Mutations of a minibinder against a DUF218 domain-containing protein

The surface that the binder covers on its target, a DUF218 domain-containing protein, is built from loops and helices bearing a mixture of charged, polar and hydrophobic side chains. The binder has 66 residues and meets this surface with two helices. Each mutant is compared with the working design, the best-ranked variant up to that point. All structures and changes in binding are computational predictions, and none has been checked by measurement.

Target sequence: MLLDPETLRLSQLIWDYHHVNHLLSPADCILALGSHDTRVAERAAELFLEGFAPLLIFSGGLGRLTDDLWDEPEADKFARIARDLGVPADKILTENRSTNTGENIALTYALLQQHQIPVKRLILVQKPYMERRTFATFMKQWPGEPVEISVTSPQISFADYPNHEISQEMVINIMLGDLQRIRLYPPKGFQIYQDIPEEVWSAYEQLVRKGFTSHLMPEN

Starting binder sequence: SSEGEVRKITREQAERLIEQFFEREARRLARLKKSPLASPVSIEQFLADIKDRFLELLDYIKARLR

Folding the sequences together gives this model.
């Protein structure tokens, strides 16, 4: 399906809002959060090889569960990708049992405590449209001493992000769902509150009226 | 290439994927409840995240059904 220019313009506003635009500086760890988008692993490995941290951590349990899909933990797959890109195995830790972002946080914290690794600065790597939710969740739920958190992602434009598995239309639906959760999740205690500029919320409403609703939660 | 093509699935295969999804999520929930790091908030977030993961599964199925 070809998307009209106004739909693309509105969607670009949502895409941009999901990016936190943090300035990266050297950190104690890079933590990459699992998904089936392996470009996250590549970005994390790239940052490690560029010297942004002495330790690379992958967190994520089993992904999809089918006979014809991968059923290994996302963290284990990401770790293999990083090793293939040249990250030394002894610089990689994996947390491969988590089933959600809250568990990514808690189990990674437990892993760091087990290895007696103090962390004051952390770089998080996630999918592009998940940066803002990831930031909000970590700021709310990090159980240890306060930590400086910077979030980044694969540096891919909205136009180039779709691929053979995910269409641009599907990305729009997912981004609207993620924006809705930015509003709905703070009262539940899952995330910190984050302001949504009026222009961004207006774009959300217009895209919902255009029918991009497949990832929305009911609101009654 | 084969990587550029979407593999099709039957309705019966889609139904099995959904059944396996909920069986796995039930096992994950049981494991979470036994964890020393579990809390009411973490359990509530797990349940909310089931909706997100299920929607991702539905996207996968919708793209491949027929």
């Amino acid at each position: 399906m070809l998307l009209d220019p106004e739909t693309l313009r509105l969607s670009q506003l949502i895409w941009d809002y999901h990016h936190v635009n943090h300035l990266l500086s050297p950190a104690d760890c890079i933590l990459a959060l699992g998904s089936h988008d392996t470009r996250v692993a590549e970005r994390a490995a790239e940052l490690f090889l560029e010297g942004f941290a002495p330790l690379l951590i992958f967190s994520g349990g089993l992904g999809r569960l089918t006979d014809d899909l991968w059923d290994e933990p996302e963290a284990d797959k990401f770790a293999r990708i990083a090793r293939d890109l040249g990250v030394p195995a002894d610089k990689i830790l994996t947390e491969n049992r988590s089933t959600n972002t809250g568990e990514n946080i808690a189990l990674t914290y437990a892993l760091l405590q087990q290895h007696q690794i103090p962390v004051k600065r952390l770089i998080l790597v996630q999918k592009p449209y998940m940066e803002r939710r990831t930031f909000a969740t970590f700021m709310k739920q990090w159980p240890g001493e306060p930590v400086e958190i910077s979030v980044t992602s694969p540096q891919i434009s909205f136009a180039d992000y779709p691929n053979h598995e995910i269409s641009q239309e599907m990305v729009i639906n997912i981004m609207l769902g993620d924006l809705q959760r930015i509003r709905l999740y703070p009262p539940k205690g899952f995330q910190i509150y984050q302001d949504i500029p009026e222009e961004v919320w207006s774009a959300y409403e217009q895209l919902v009226r255009k029918g991009f609703t497949s990832h929305l939660m009911p609101e009654n | 290439s084969s990587e550029g093509e979407v593999r099709k699935i039957t309705r019966e295969q889609a139904e099995r994927l959904i059944e396996q999804f909920f069986e796995r999520e039930a096992r994950r929930l049981a494991r979470l409840k036994k964890s020393p790091l579990a809390s009411p908030v973490s359990i509530e977030q797990f349940l909310a995240d089931i909706k997100d993961r299920f929607l991702e599964l539905l996207d996968y199925i919708k793209a491949r059904l027929r």

(1) The mutation Asp52 to Gln alters a residue in binder helix 2 that forms salt bridges with target Arg133 and Arg181. If we introduce it, we see much looser predicted binding, and the starting design is retained. The mutant cannot be placed reliably on the target. Glutamine can form hydrogen bonds but carries no charge, which suggests that the two arginines need an acidic partner.

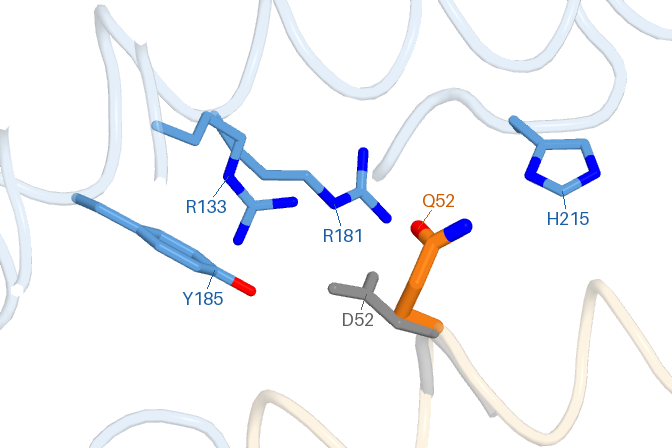
Binder Asp52 to Gln, overlaid on the earlier pose near target Arg133 and Arg181, with the old side chain gray, the new one orange and target residues blue. Each close-up shows one of several predicted models, with close polar atoms joined by dashes; the text follows the consensus of the predictions, so the two can differ.

(2) Asp49, one turn earlier in binder helix 2, rests against target Asn100 and is mutated to Phe. Under this mutation the interface is predicted to become much weaker, so Asp49 stays. No dependable binding arrangement emerges. A bulky, nonpolar ring probably fits poorly against this polar part of the target.

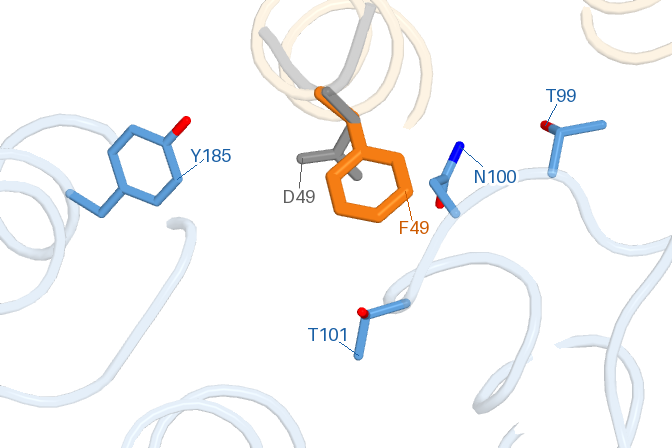
Binder Asp49 to Phe, overlaid on the earlier pose near target Thr99, Asn100, Thr101 and Tyr185.

(3) We evaluate Gln45 to Ile in helix 2, where the glutamine hydrogen-bonds to target Gln141 and lies against target Phe190. This mutant is predicted to bind more weakly than the working design and is set aside. Its position on the target is uncertain, but an isoleucine side chain cannot make the hydrogen bond, a plausible cause of the decline.

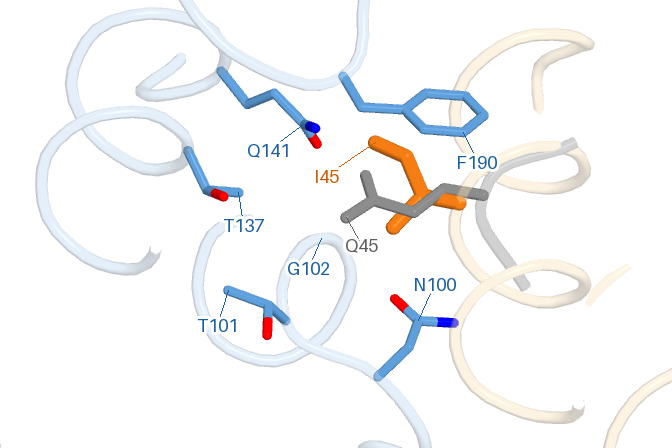
Binder Gln45 to Ile, overlaid on the earlier pose near target Thr101, Gln141 and Phe190.

(4) Lys51 to Tyr replaces a helix 2 residue that only grazes target Met217. Predicted affinity following this mutation turns out higher, and Tyr51 enters the working design. The ring lies against target Met217 and Pro218, nonpolar residues that likely suit it better than a flexible, charged lysine. Elsewhere, binder Val41 meets target Phe190, while binder Arg24 and Arg28 lose hydrogen bonds to the target backbone.

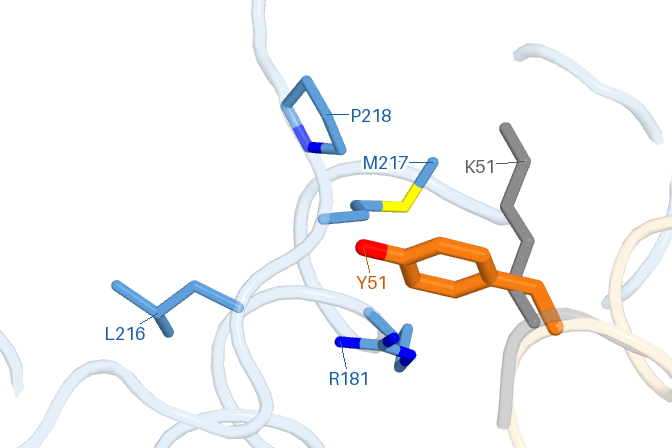
Binder Lys51 to Tyr, with target Leu216, Met217 and Pro218.

(5) This mutant combines Asp52 to Glu and Ala63 to Val, both in helix 2. The aspartate pairs with target Arg133 and Arg181, and the alanine has no consistent partner. If we introduce both, we see tighter predicted binding, and both are carried forward. Glu52 preserves the salt bridges and also packs against target Arg181, although it approaches the like charge of target Asp178. Val63 reaches target Met170, which binder Asp59 ceases to touch. Added packing at either position could explain the gain, and their contributions cannot be separated.

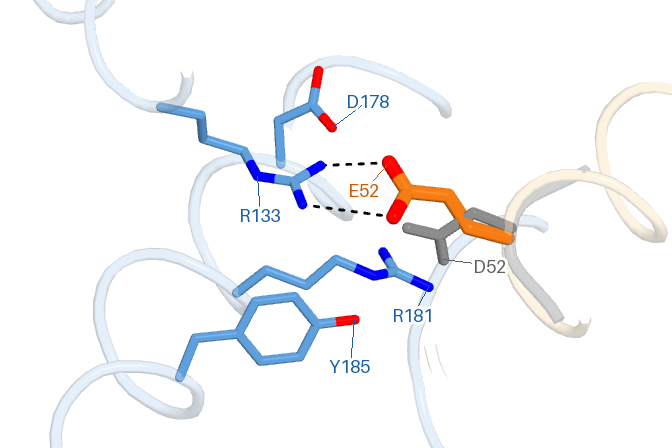
Binder Asp52 to Glu, with target Arg133, Asp178, Arg181 and Tyr185.

(6) Arg28 to Leu falls in binder helix 1. In the working design, the arginine touches target Thr99, hydrogen-bonds to it and to the backbone of target Arg97, and forms a salt bridge with target Glu103. Under this mutation the modelled interface becomes stronger, and Leu28 is adopted. The leucine settles against target Leu62 and Thr99. Binder Phe46 now meets target Asn100, and binder Asp49 trades that contact for hydrogen bonds to target Thr101. Nonpolar packing and this adjustment of helix 2 may outweigh polar bonds that must compete with water.

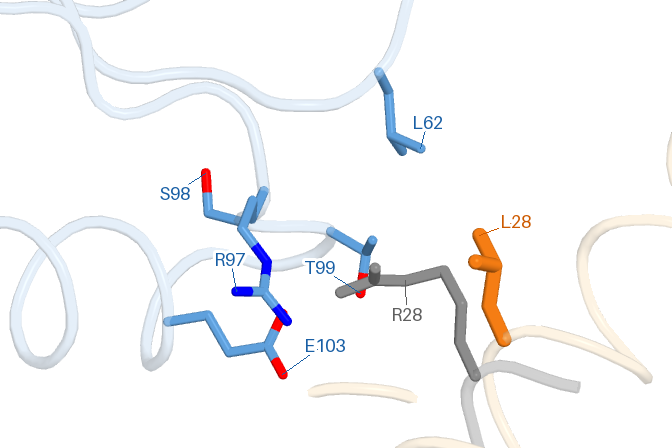
Binder Arg28 to Leu, with target Leu62, Arg97, Thr99 and Glu103.

(7) We evaluate Tyr51 to Met together with Glu52 to Tyr. In helix 2, Tyr51 covers target Met217 and Pro218 and hydrogen-bonds to the backbone of target Leu216, while Glu52 bridges the two target arginines and hydrogen-bonds to target Tyr185. This mutant is expected to bind more weakly than the working design, and neither mutation is kept. Met51 retains the packing without the hydrogen bond. Tyr52 hydrogen-bonds to target Asp178 and touches target Arg181, but makes no salt bridge. The lost charge is a likely cause, as in mutant 1, although Met51 may contribute.

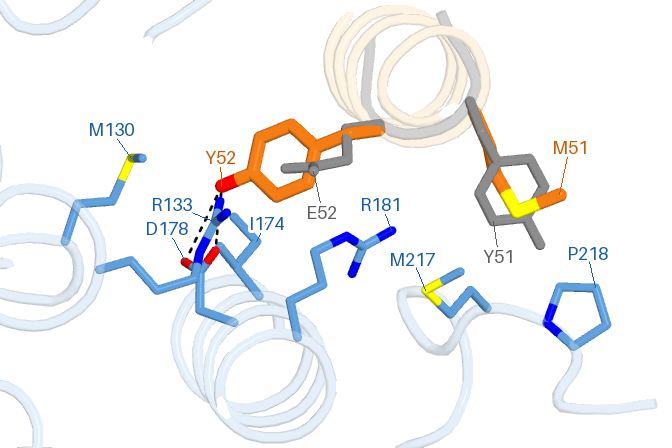
Binder Tyr51 to Met and Glu52 to Tyr, with target Arg133, Asp178, Arg181, Met217 and Pro218.

(8) Glu56 to Asp shortens a helix 2 side chain in marginal contact with target Lys127 and His215. Computed affinity following the mutation turns out essentially unchanged, and Glu56 remains. The aspartate only brushes target His215, so neither acid appears to contribute much.

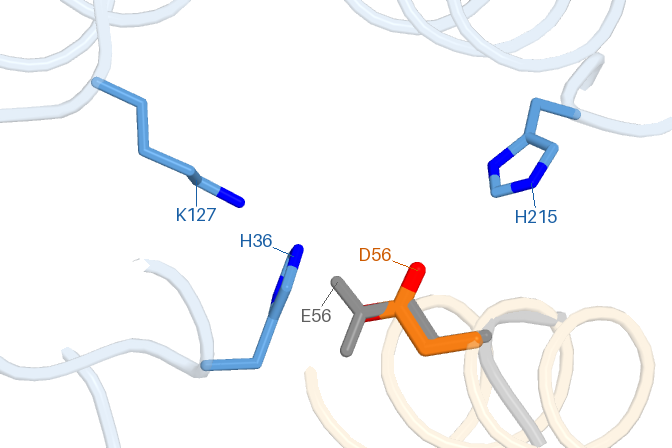
Binder Glu56 to Asp, with target His36, Lys127 and His215.

(9) Glu3 to Gln neutralizes a residue in the binder's N-terminal loop that lightly touches target His164. If we introduce it, predicted binding holds about steady, and the working design stands. Gln3 has no lasting target contact, suggesting a peripheral position. A salt bridge appears between binder Arg7 and target Asp68 without evident benefit.

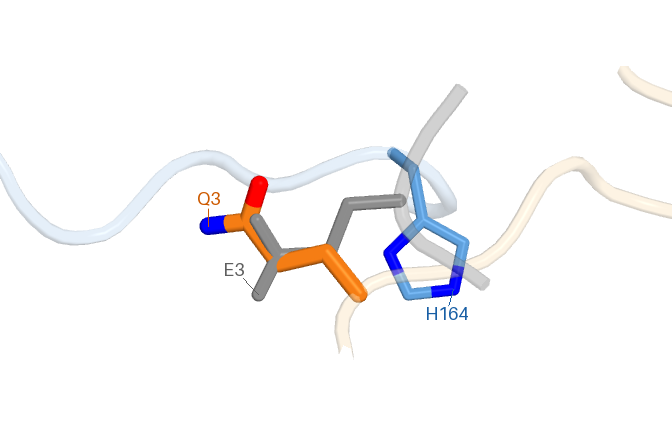
Binder Glu3 to Gln, with target His164.

(10) Arg53 in binder helix 2, which leans on target Leu62 and hydrogen-bonds to the backbone of target Thr99, is mutated to Trp. Under this mutation the predicted interface becomes neither clearly stronger nor weaker, so Arg53 is retained. The tryptophan lies against target Arg64 and Asn100 instead. Binder Glu25 gains a salt bridge with target Arg64, while binder Leu17 leaves target Leu65 and Thr66. These gains and losses may roughly cancel.

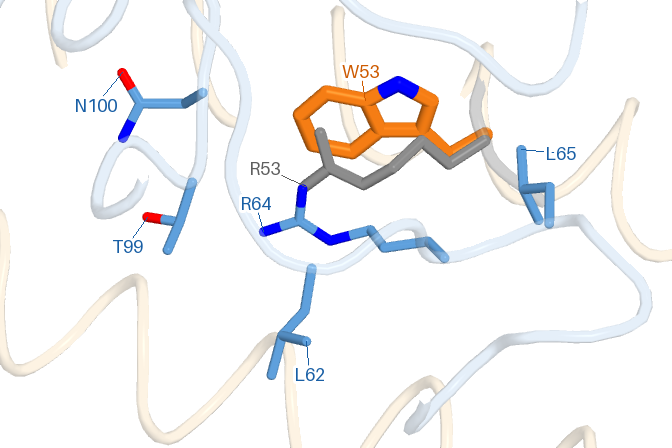
Binder Arg53 to Trp, with target Leu62, Arg64, Thr99 and Asn100.

(11) We evaluate Gln45 to Glu with Tyr60 to Trp, both in helix 2. The glutamine touches target Thr101 and Phe190 and hydrogen-bonds to target Gln141, and the tyrosine rests on target Arg64 and Thr66. This mutant is predicted to bind about as strongly as the working design and is not adopted. Glu45 reproduces the glutamine's contacts, whereas Trp60 keeps only target Thr66. Taken with mutant 3, this suggests that hydrogen bonding matters more than charge at binder position 45.

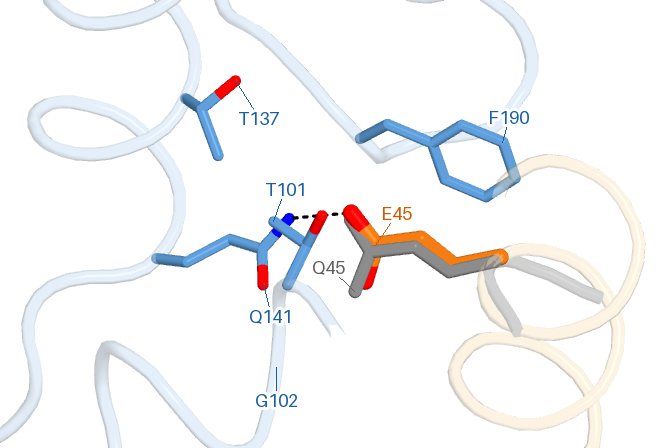
Binder Gln45 to Glu, with target Thr101, Gln141 and Phe190.

(12) Arg53 to Ser is paired with Val63 to Ala in helix 2. The arginine contacts target Leu62 and the backbone of target Thr99, and the valine contacts target Met170. Predicted affinity following these mutations turns out lower, and both are discarded. Ser53 touches target Arg64, Ala63 has no stable partner, and helix 1 contacts rearrange, with binder Leu17 and Leu28 leaving target Leu65 and Leu62, respectively. Reduced packing by the smaller side chains is a plausible cause, but neither mutation can be singled out.

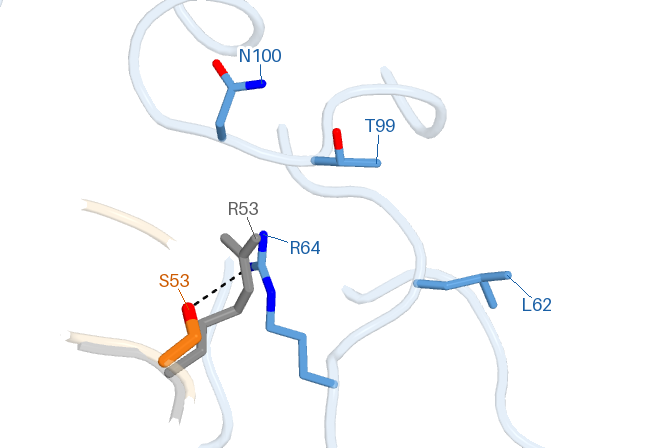
Binder Arg53 to Ser, with target Leu62, Arg64, Thr99 and Asn100.

(13) Asp59 to Ala changes a helix 2 residue that both lies against target His215 and hydrogen-bonds to it. If we introduce it, we see far looser predicted binding, so Asp59 is kept. The alanine touches target Met170 instead, and binder Val63 loses that contact. Binder Leu17 and Gln20 also part from target Thr66 and Leu69, respectively. The bond to the histidine probably helps hold this end of the binder in place.

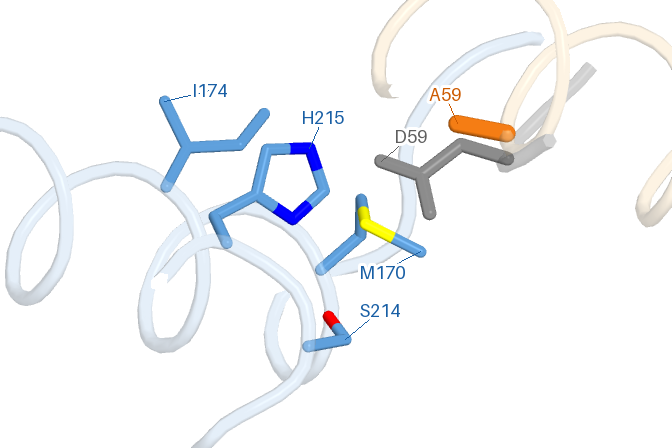
Binder Asp59 to Ala, with target Met170, Ile174 and His215.

(14) Leu32 in binder helix 1 makes no persistent contact with the target and is mutated to Phe. Under this mutation the interface is predicted to become stronger, and Phe32 joins the working design. The ring reaches target Asn100 and Glu103, and binder Asp49 regains contact with that asparagine, although binder Tyr51 loses its bond to the target backbone. The larger side chain likely fills a gap that leucine cannot span.

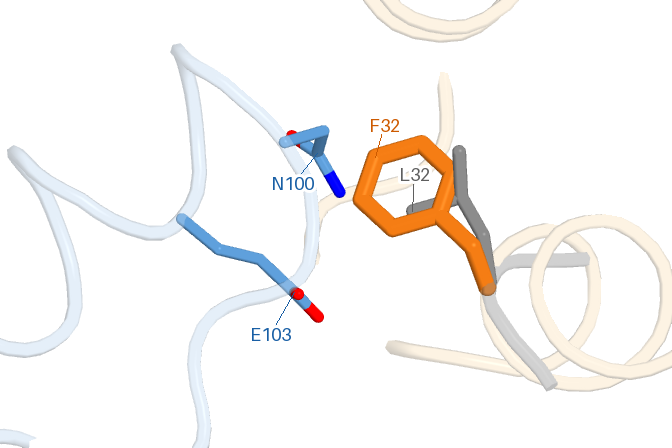
Binder Leu32 to Phe, with target Asn100 and Glu103.

(15) We evaluate Gln20 to Tyr in helix 1, where the glutamine skims target Leu65 and Trp70. This mutant is expected to bind about as strongly as the working design, which therefore keeps Gln20. The tyrosine packs against target Leu65, Leu69 and Trp70. The contacts do not explain why this added hydrophobic packing brings no clear gain.

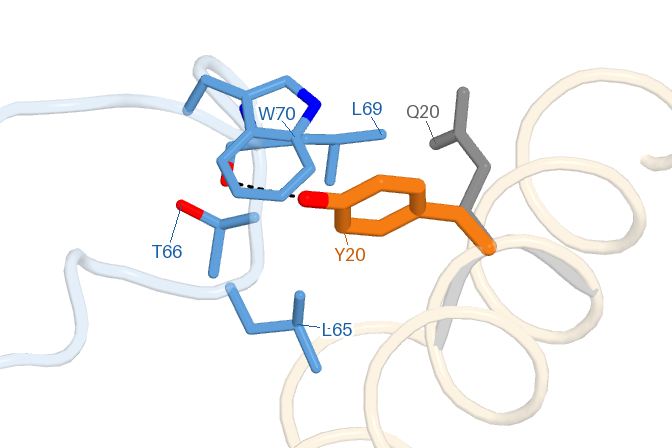
Binder Gln20 to Tyr, with target Leu65, Leu69 and Trp70.

(16) Asp49 to Glu lengthens a helix 2 residue that touches target Asn100 and hydrogen-bonds to the backbone and side chain of target Thr101. Modelled affinity following this mutation turns out about the same, and Asp49 is retained. Glu49 preserves these interactions and takes over packing against the threonine from binder Gln45. The site seems to accept a carboxylate of either length, in contrast to the nonpolar ring of mutant 2.

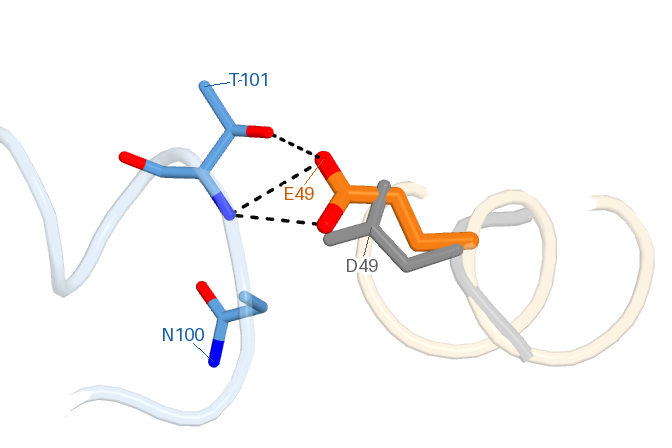
Binder Asp49 to Glu, with target Asn100 and Thr101.

The best design overall is mutant 14, which carries Arg28 to Leu, Leu32 to Phe, Lys51 to Tyr, Asp52 to Glu and Ala63 to Val. It is predicted to bind far better than the starting design, and its interface is modelled with confidence.

Final binder sequence: SSEGEVRKITREQAERLIEQFFEREARLLARFKKSPLASPVSIEQFLADIYERFLELLDYIKVRLR

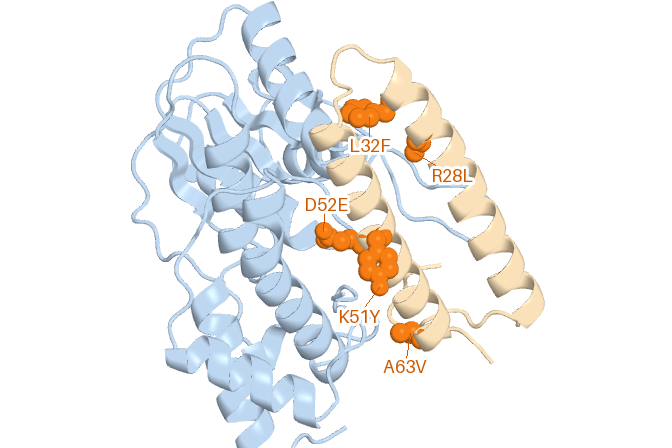
The whole final complex, with the target pale blue, the binder pale orange and side chains that differ from the start as orange spheres.

Against this target, the predictions favor polar anchors along binder helix 2. These are an acid at position 52 for target Arg133 and Arg181, aspartate at 59 for target His215, aspartate or glutamate at 49 for target Thr101, and glutamine or glutamate at 45 for target Gln141. Around the anchors they favor packing side chains: tyrosine at 51 against target Met217 and Pro218, leucine at 28 against target Leu62 and Thr99, and phenylalanine at 32 against target Asn100 and Glu103. Valine at 63 may help through target Met170, although it is never tested alone.

The predictions argue against removing the charge at binder position 52, placing nonpolar side chains at 45, 49 or 59, and shrinking 53 and 63 together. The mutations tried at binder positions 3, 20, 56 and 60, like tryptophan at 53, appear tolerated but offer no predicted advantage.